Q: The target is N-glycosidase R617 from Acanthamoeba polyphaga mimivirus: METDKYVFFHGANKNQAGVHIFSQWFPVNFKEYLNGEEFAEYVSAEQYMMAHKALLFGDMFHFKKIMECSKQCKIKYLGRRVRNFNPTIWDKHKFDIVTEGNRLKFSQNPDLMKRLLETGNKTIVEASPSDKIWGIGLTAQQAVNIPENKWPGKNLLGKVLMKIREENQQ

The starting nanobody, numbered sequentially along its chain, is: EVQLVESGGGLVQPGGSLRLSCAASGFTDGYIVDSWVRQAPGKGLEWIGRIDSDGDTNYNPSLKSLVTISRDNSKNTLYLQMNSLRAEDTATYYCARMVFNGGLGLYWGQGTTVTVSS

Predicted structure:
Amino acid sequence: METDKYVFFHGANKNQAGVHIFSQWFPVNFKEYLNGEEFAEYVSAEQYMMAHKALLFGDMFHFKKIMECSKQCKIKYLGRRVRNFNPTIWDKHKFDIVTEGNRLKFSQNPDLMKRLLETGNKTIVEASPSDKIWGIGLTAQQAVNIPENKWPGKNLLGKVLMKIREENQQ
Amino acid sequence: EVQLVESGGGLVQPGGSLRLSCAASGFTDGYIVDSWVRQAPGKGLEWIGRIDSDGDTNYNPSLKSLVTISRDNSKNTLYLQMNSLRAEDTATYYCARMVFNGGLGLYWGQGTTVTVSS
Repeated sequence: METDKYVFFHGANKNQAGVHIFSQWFPVNFKEYLNGEEFAEYVSAEQYMMAHKALLFGDMFHFKKIMECSKQCKIKYLGRRVRNFNPTIWDKHKFDIVTEGNRLKFSQNPDLMKRLLETGNKTIVEASPSDKIWGIGLTAQQAVNIPENKWPGKNLLGKVLMKIREENQQ
Repeated sequence: EVQLVESGGGLVQPGGSLRLSCAASGFTDGYIVDSWVRQAPGKGLEWIGRIDSDGDTNYNPSLKSLVTISRDNSKNTLYLQMNSLRAEDTATYYCARMVFNGGLGLYWGQGTTVTVSS
């Protein structure tokens, strides 16, 4: 749902507005390079996030399992099982990790970048009723009836996407 | 011109000790998580441990009693102290740096080889 001020998205299922591409679960390939050499190729921003969560906590077992997997729900499950997990450290760095994953996703896929830029200056909102961290904790229909400062979720994914949009608007 | 350069590898006898160094240069300010990782011939990567900007460490439980990670911020150098070395500790040892400064940077050194043999 798109209004004069907002672009609401939820989930990776295709829709006519093309906003499903903003989901962490949207299937898309992008590469990461270290020292000029290909380090890894990812199948979604979710895989990037969970792989780097495993690296942050030194869990090479789950890193390998995450990289071998192409199903987003299983990638998320494996990310929940990362060993030596510390929620304070994760919370401190998760925004930067998700930002870099999405930066690679959009910079390497021009059609996706074009759609992101077409959102103009609208606020991009993950309208997930079950996620108050990355989303707003509301459906789009609920959110349009409530002032933005009363939304219960932080919309961190929307903020990531708007940050990447700004970096690419000049 | 960001670099991580490992050194201090070589031949060591079983039961011996060795200290590896990782010199960092060209990095901008940010929150840092440094790690040591090794790869034995024909094997996958094995994480050894990490140290962050606050000096907090975390180690692979199977190696915890044998290794110590430290960092000298005045020299921009990461260290790995290894004790009671065994033949299975023969590997190429890498340092890695995660830098958080409005985004994630991940950097990897060229590695230094440790051979444990009598």

A: All structures and outcomes here are computed predictions, not laboratory measurements.

Q: Is predicted binding tighter or looser after D52->I in the binder's CDR2?

A: Looser. D52 has no stable contact with the target, yet with isoleucine the binder cannot be placed reliably. The contacts don't explain the loss, and the starting design remains the baseline.

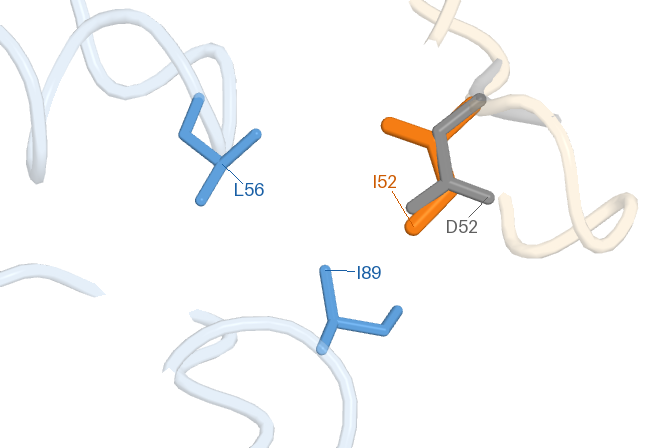
D52->I near target L56 and I89, with the old binder overlaid on the new pose, the old side chain gray, the new one orange and target residues blue. Throughout, dashed lines are the polar contacts of just the one model drawn; a bond that most other predictions lack is treated as absent in the text.

Q: If the binder carried N101->D in CDR3, would its predicted binding get stronger?

A: Yes, it would. Either residue only grazes target D96, but hydrogen bonds appear from binder Y31 to target K92 and from the binder's G102 backbone to D96. The benefit may be indirect, through the loop's shape. D101 joins the baseline.

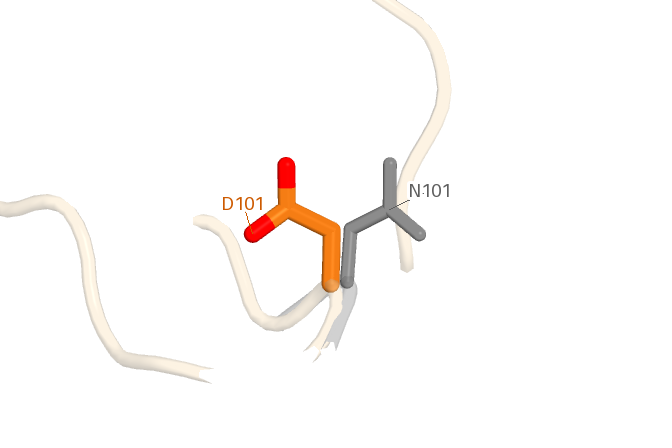
N101->D, with no target residue near enough to draw.

Q: Does F100->Y in CDR3 leave modelled binding unchanged?

A: No, it drops sharply. F100 rests against H93, D96 and I97 on a target helix, and the tyrosine variant has no dependable pose. Tyrosine adds only a hydroxyl, which may lack room or a hydrogen-bond partner here.

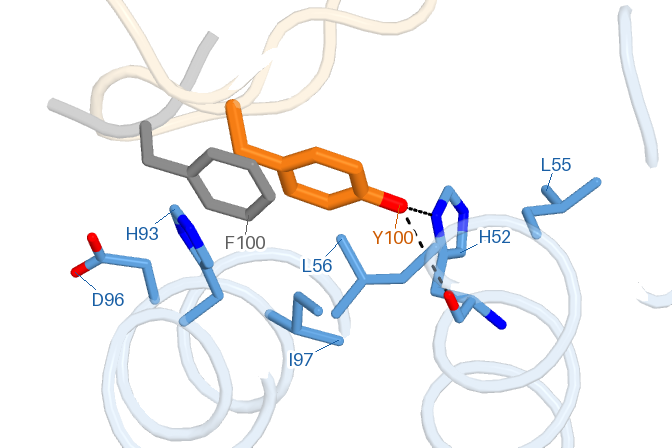
F100->Y among target H52, L55, L56, H93, D96 and I97.

Q: Tighter or looser after L106->A in CDR3?

A: Much looser, by prediction. Leucine lies against the target's hydrophobic strand residues L34 and F39. With alanine no convincing complex emerges, probably because a methyl group is too small to cover that patch.

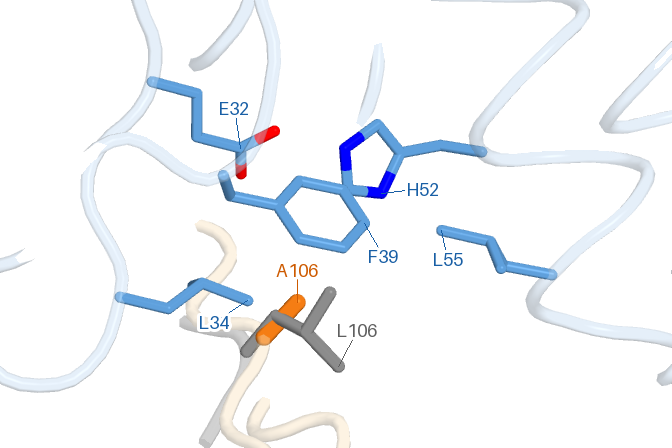
L106->A beside target E32, L34, F39, H52 and L55.

Q: Would L106->F make binding stronger?

A: Yes, it is predicted to. Phenylalanine keeps the contacts with target L34 and F39 and also reaches the helical residues H52 and L55. The larger ring seems to fill the space between strand and helix more fully. F106 is carried forward.

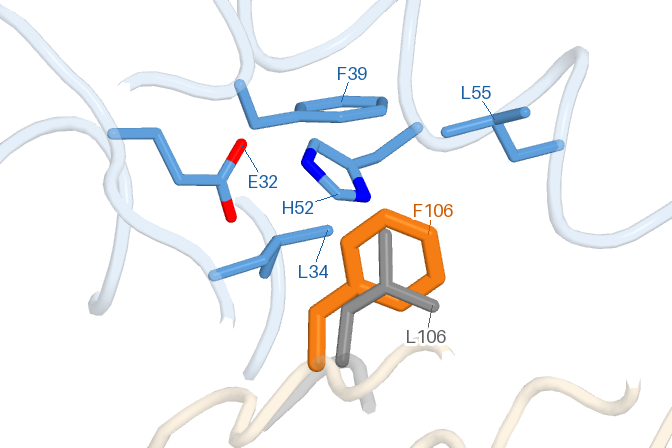
L106->F beside target E32, L34, F39, H52 and L55.

Q: Does G105->S in CDR3 leave predicted binding unchanged?

A: Yes, essentially. Neither residue makes a lasting contact with the target, so the added hydroxyl appears to have little to do. The baseline keeps glycine.

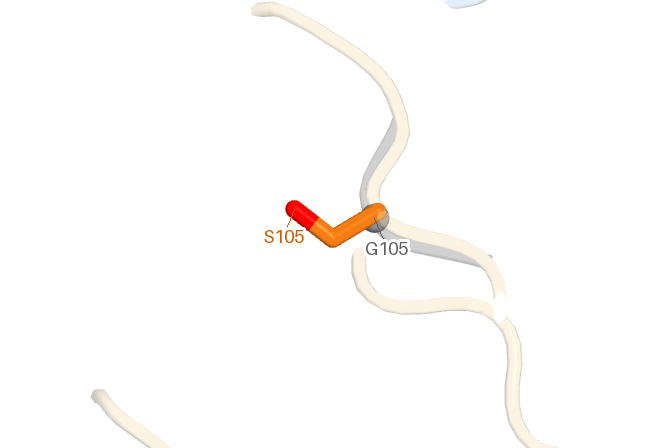
G105->S, with no target residue within drawing range.

Q: Is binding expected to tighten or loosen with L104->K in CDR3?

A: To loosen greatly. Leucine sits against target H52 and E100. Lysine keeps those contacts, reaches Y48 and I97, hydrogen-bonds to Y48 and H52, and forms a salt bridge with E32. Stripping water from a charged group is costly, and that may outweigh the new bonds.

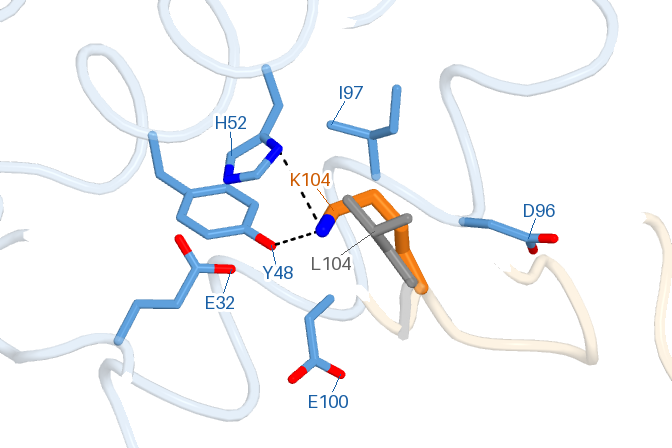
L104->K among target E32, Y48, H52, D96, I97 and E100.

Q: If the binder carried L104->R, would it bind more strongly?

A: No, predicted binding weakens severely. Where leucine meets target H52 and E100, arginine yields no trustworthy arrangement. As with lysine, a long, charged side chain seems poorly suited to this site.

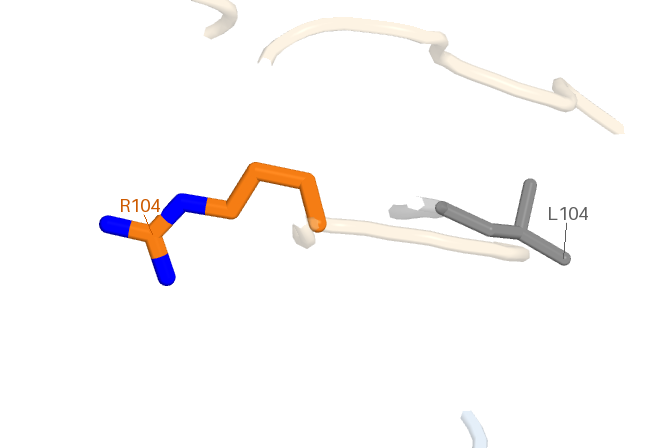
L104->R, with the old binder overlaid on the new pose and no target residue close enough to show.

Q: Does L104->I leave binding as it is?

A: No, computed binding falls steeply. The binder's placement becomes uncertain, and with it the packing against target H52 and E100. Isoleucine matches leucine in size and is also hydrophobic, but branches nearer the backbone, suggesting that shape matters too.

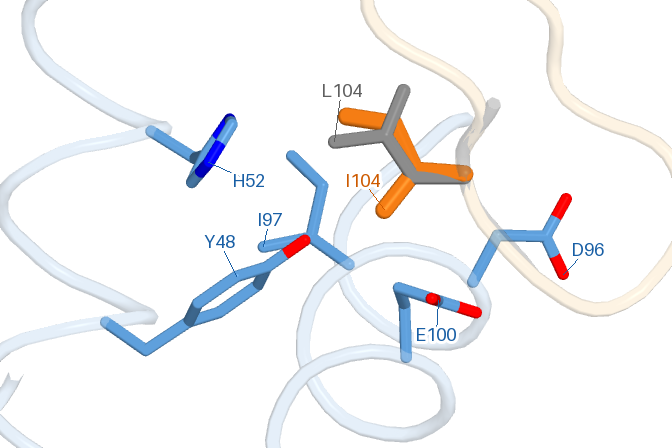
L104->I among target Y48, H52, D96, I97 and E100.

Q: Tighter or looser after R50->W in CDR2?

A: Looser, in the prediction. Arginine only brushes target L56, F57 and I89, whereas tryptophan hydrogen-bonds to the L56 backbone and leans on I89. Binder V37, W47 and P61 gain contacts with target M60, F57 and N84 respectively, but binder V33 loses L56. These changes don't clearly explain the decline. R50 stays.

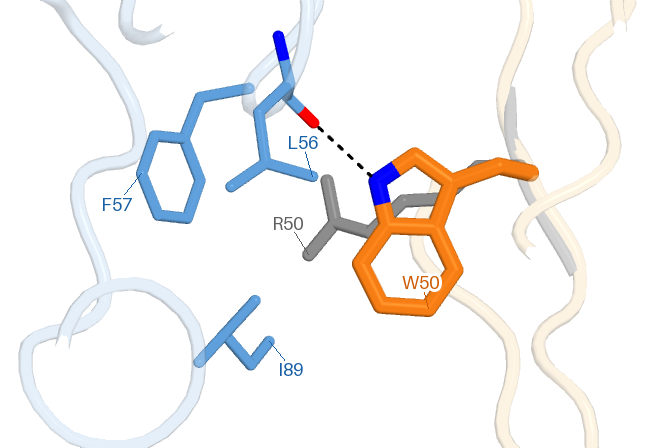
R50->W near target L56, F57 and I89.

Q: With G103->S in CDR3, would modelled binding get stronger?

A: Yes. Glycine skims target D96, E100 and R103, while serine hydrogen-bonds to E100, its backbone, and R103. The backbones of binder D101 and L104 gain bonds to target D96, and L104 reaches target I97, though binder G102 loses its bond to R103. A small hydroxyl side chain plausibly fastens the loop to this charged helix. S103 enters the baseline.

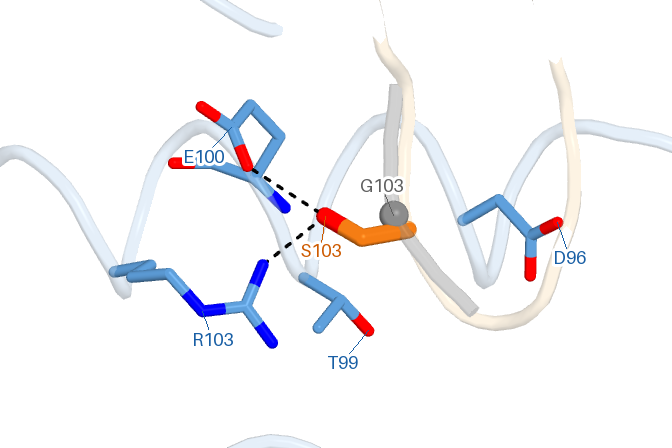
G103->S beside target D96, T99, E100 and R103.

Q: Is binding unchanged by S103->H?

A: No, it is predicted to go down. Histidine still hydrogen-bonds to target E100 and R103, and presses against both and T99, but lacks serine's bond to the E100 backbone. Binder V37 gains target M60, while binder R50 loses the bond it now makes to the target's L56 backbone. The ring may be too bulky for the same close fit.

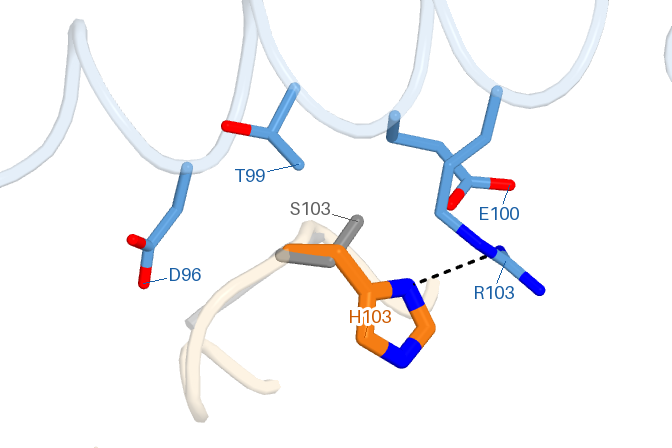
S103->H beside target D96, T99, E100 and R103.

Q: Does L104->H tighten or loosen predicted binding?

A: It loosens it. Histidine retains leucine's contacts with target H52, I97 and E100, adds packing against Y48 and D96, and hydrogen-bonds to H52. Binder F100 gains target L56, but binder S103 loses its bonds to E100, and R50 its bond to L56. A polar ring here may unsettle the surrounding hydrogen bonds.

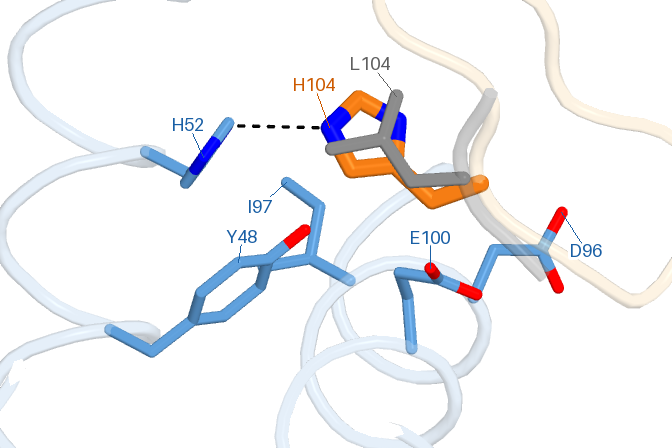
L104->H among target Y48, H52, D96, I97 and E100.

Q: Would a binder carrying F100->I hold on more strongly?

A: No, it is expected to bind far more weakly. The ring that lies along target H93, D96 and I97 is gone, and no reliable pose results. Together with the tyrosine trial, this suggests a need for a flat, nonpolar ring.

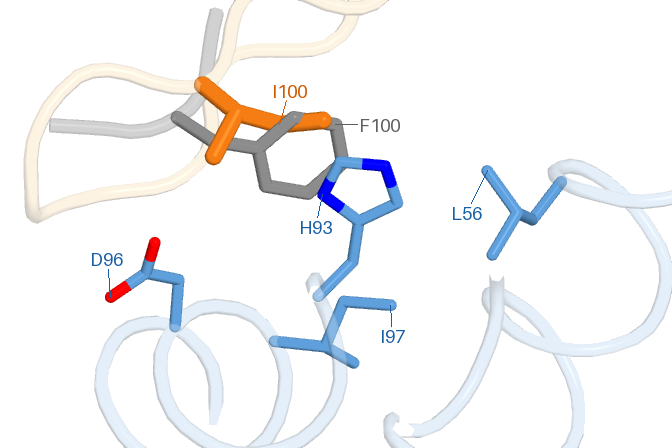
F100->I near target L56, H93, D96 and I97.

Q: Does R50->M leave computed binding unchanged?

A: No, it goes down a long way. Methionine touches target I89 but cannot supply arginine's hydrogen bond to the L56 backbone, and the binder shifts. Its V33 gains target H93 and its W47 gains F57 and N84, while its Y31 loses packing against K92, and its L45 and W47 leave M60. Arginine may help set the binder's orientation.

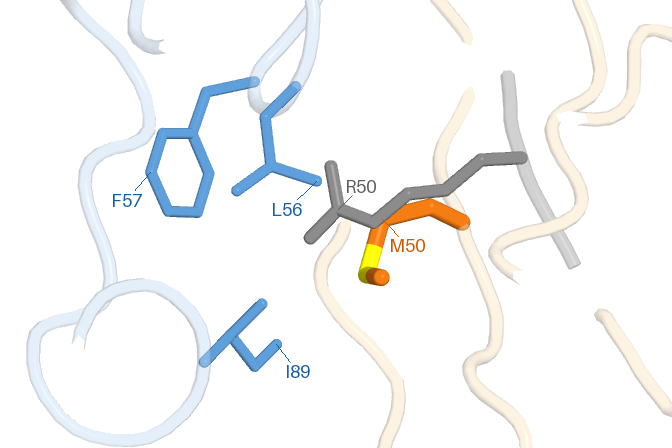
R50->M near target L56, F57 and I89.

Q: Which design comes out best overall?

A: The one with the mutations N101->D/G103->S/L106->F, which has a confidently modelled interface and is predicted to bind far better than the start: EVQLVESGGGLVQPGGSLRLSCAASGFTDGYIVDSWVRQAPGKGLEWIGRIDSDGDTNYNPSLKSLVTISRDNSKNTLYLQMNSLRAEDTATYYCARMVFDGSLGFYWGQGTTVTVSS

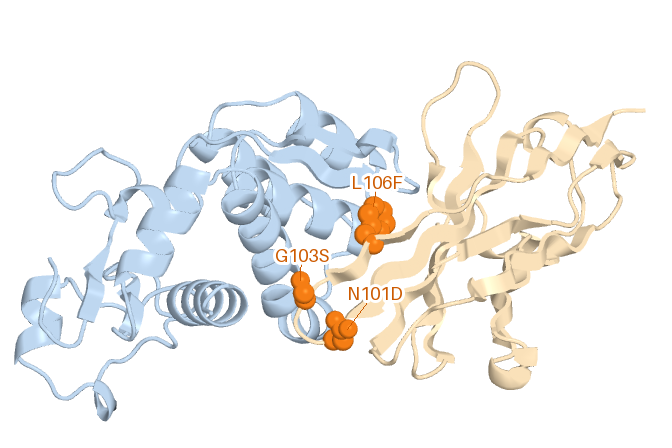
The whole final complex, with the target pale blue, the binder pale orange and the side chains from N101->D/G103->S/L106->F as orange spheres.

Q: What does this target want from a binder?

A: The predictions favor a CDR3 fitted closely to the target helix running from H93 to R103 and to the nearby hydrophobic patch. In the binder, that means phenylalanine at 100, aspartate at 101, a small hydrogen-bonding serine at 103, leucine at 104, and a large hydrophobic ring at 106 covering target L34, F39, H52 and L55.

Around that core, binder Y31 and D54 engage target K92, binder V33, R50 and M98 meet target L56, and framework L45 and W47 cover target M60, with W108 at target L34 and N35. Of these, only R50 is varied, and arginine beats both alternatives.

The predictions disfavor shrinking binder position 106, placing histidine at 103, and replacing F100 or L104, even with close relatives. Positive charge at 104 and isoleucine in place of D52 also fare poorly. Extra contacts alone are not enough: side chains appear to do best when their shape and polarity fit without disturbing their neighbors.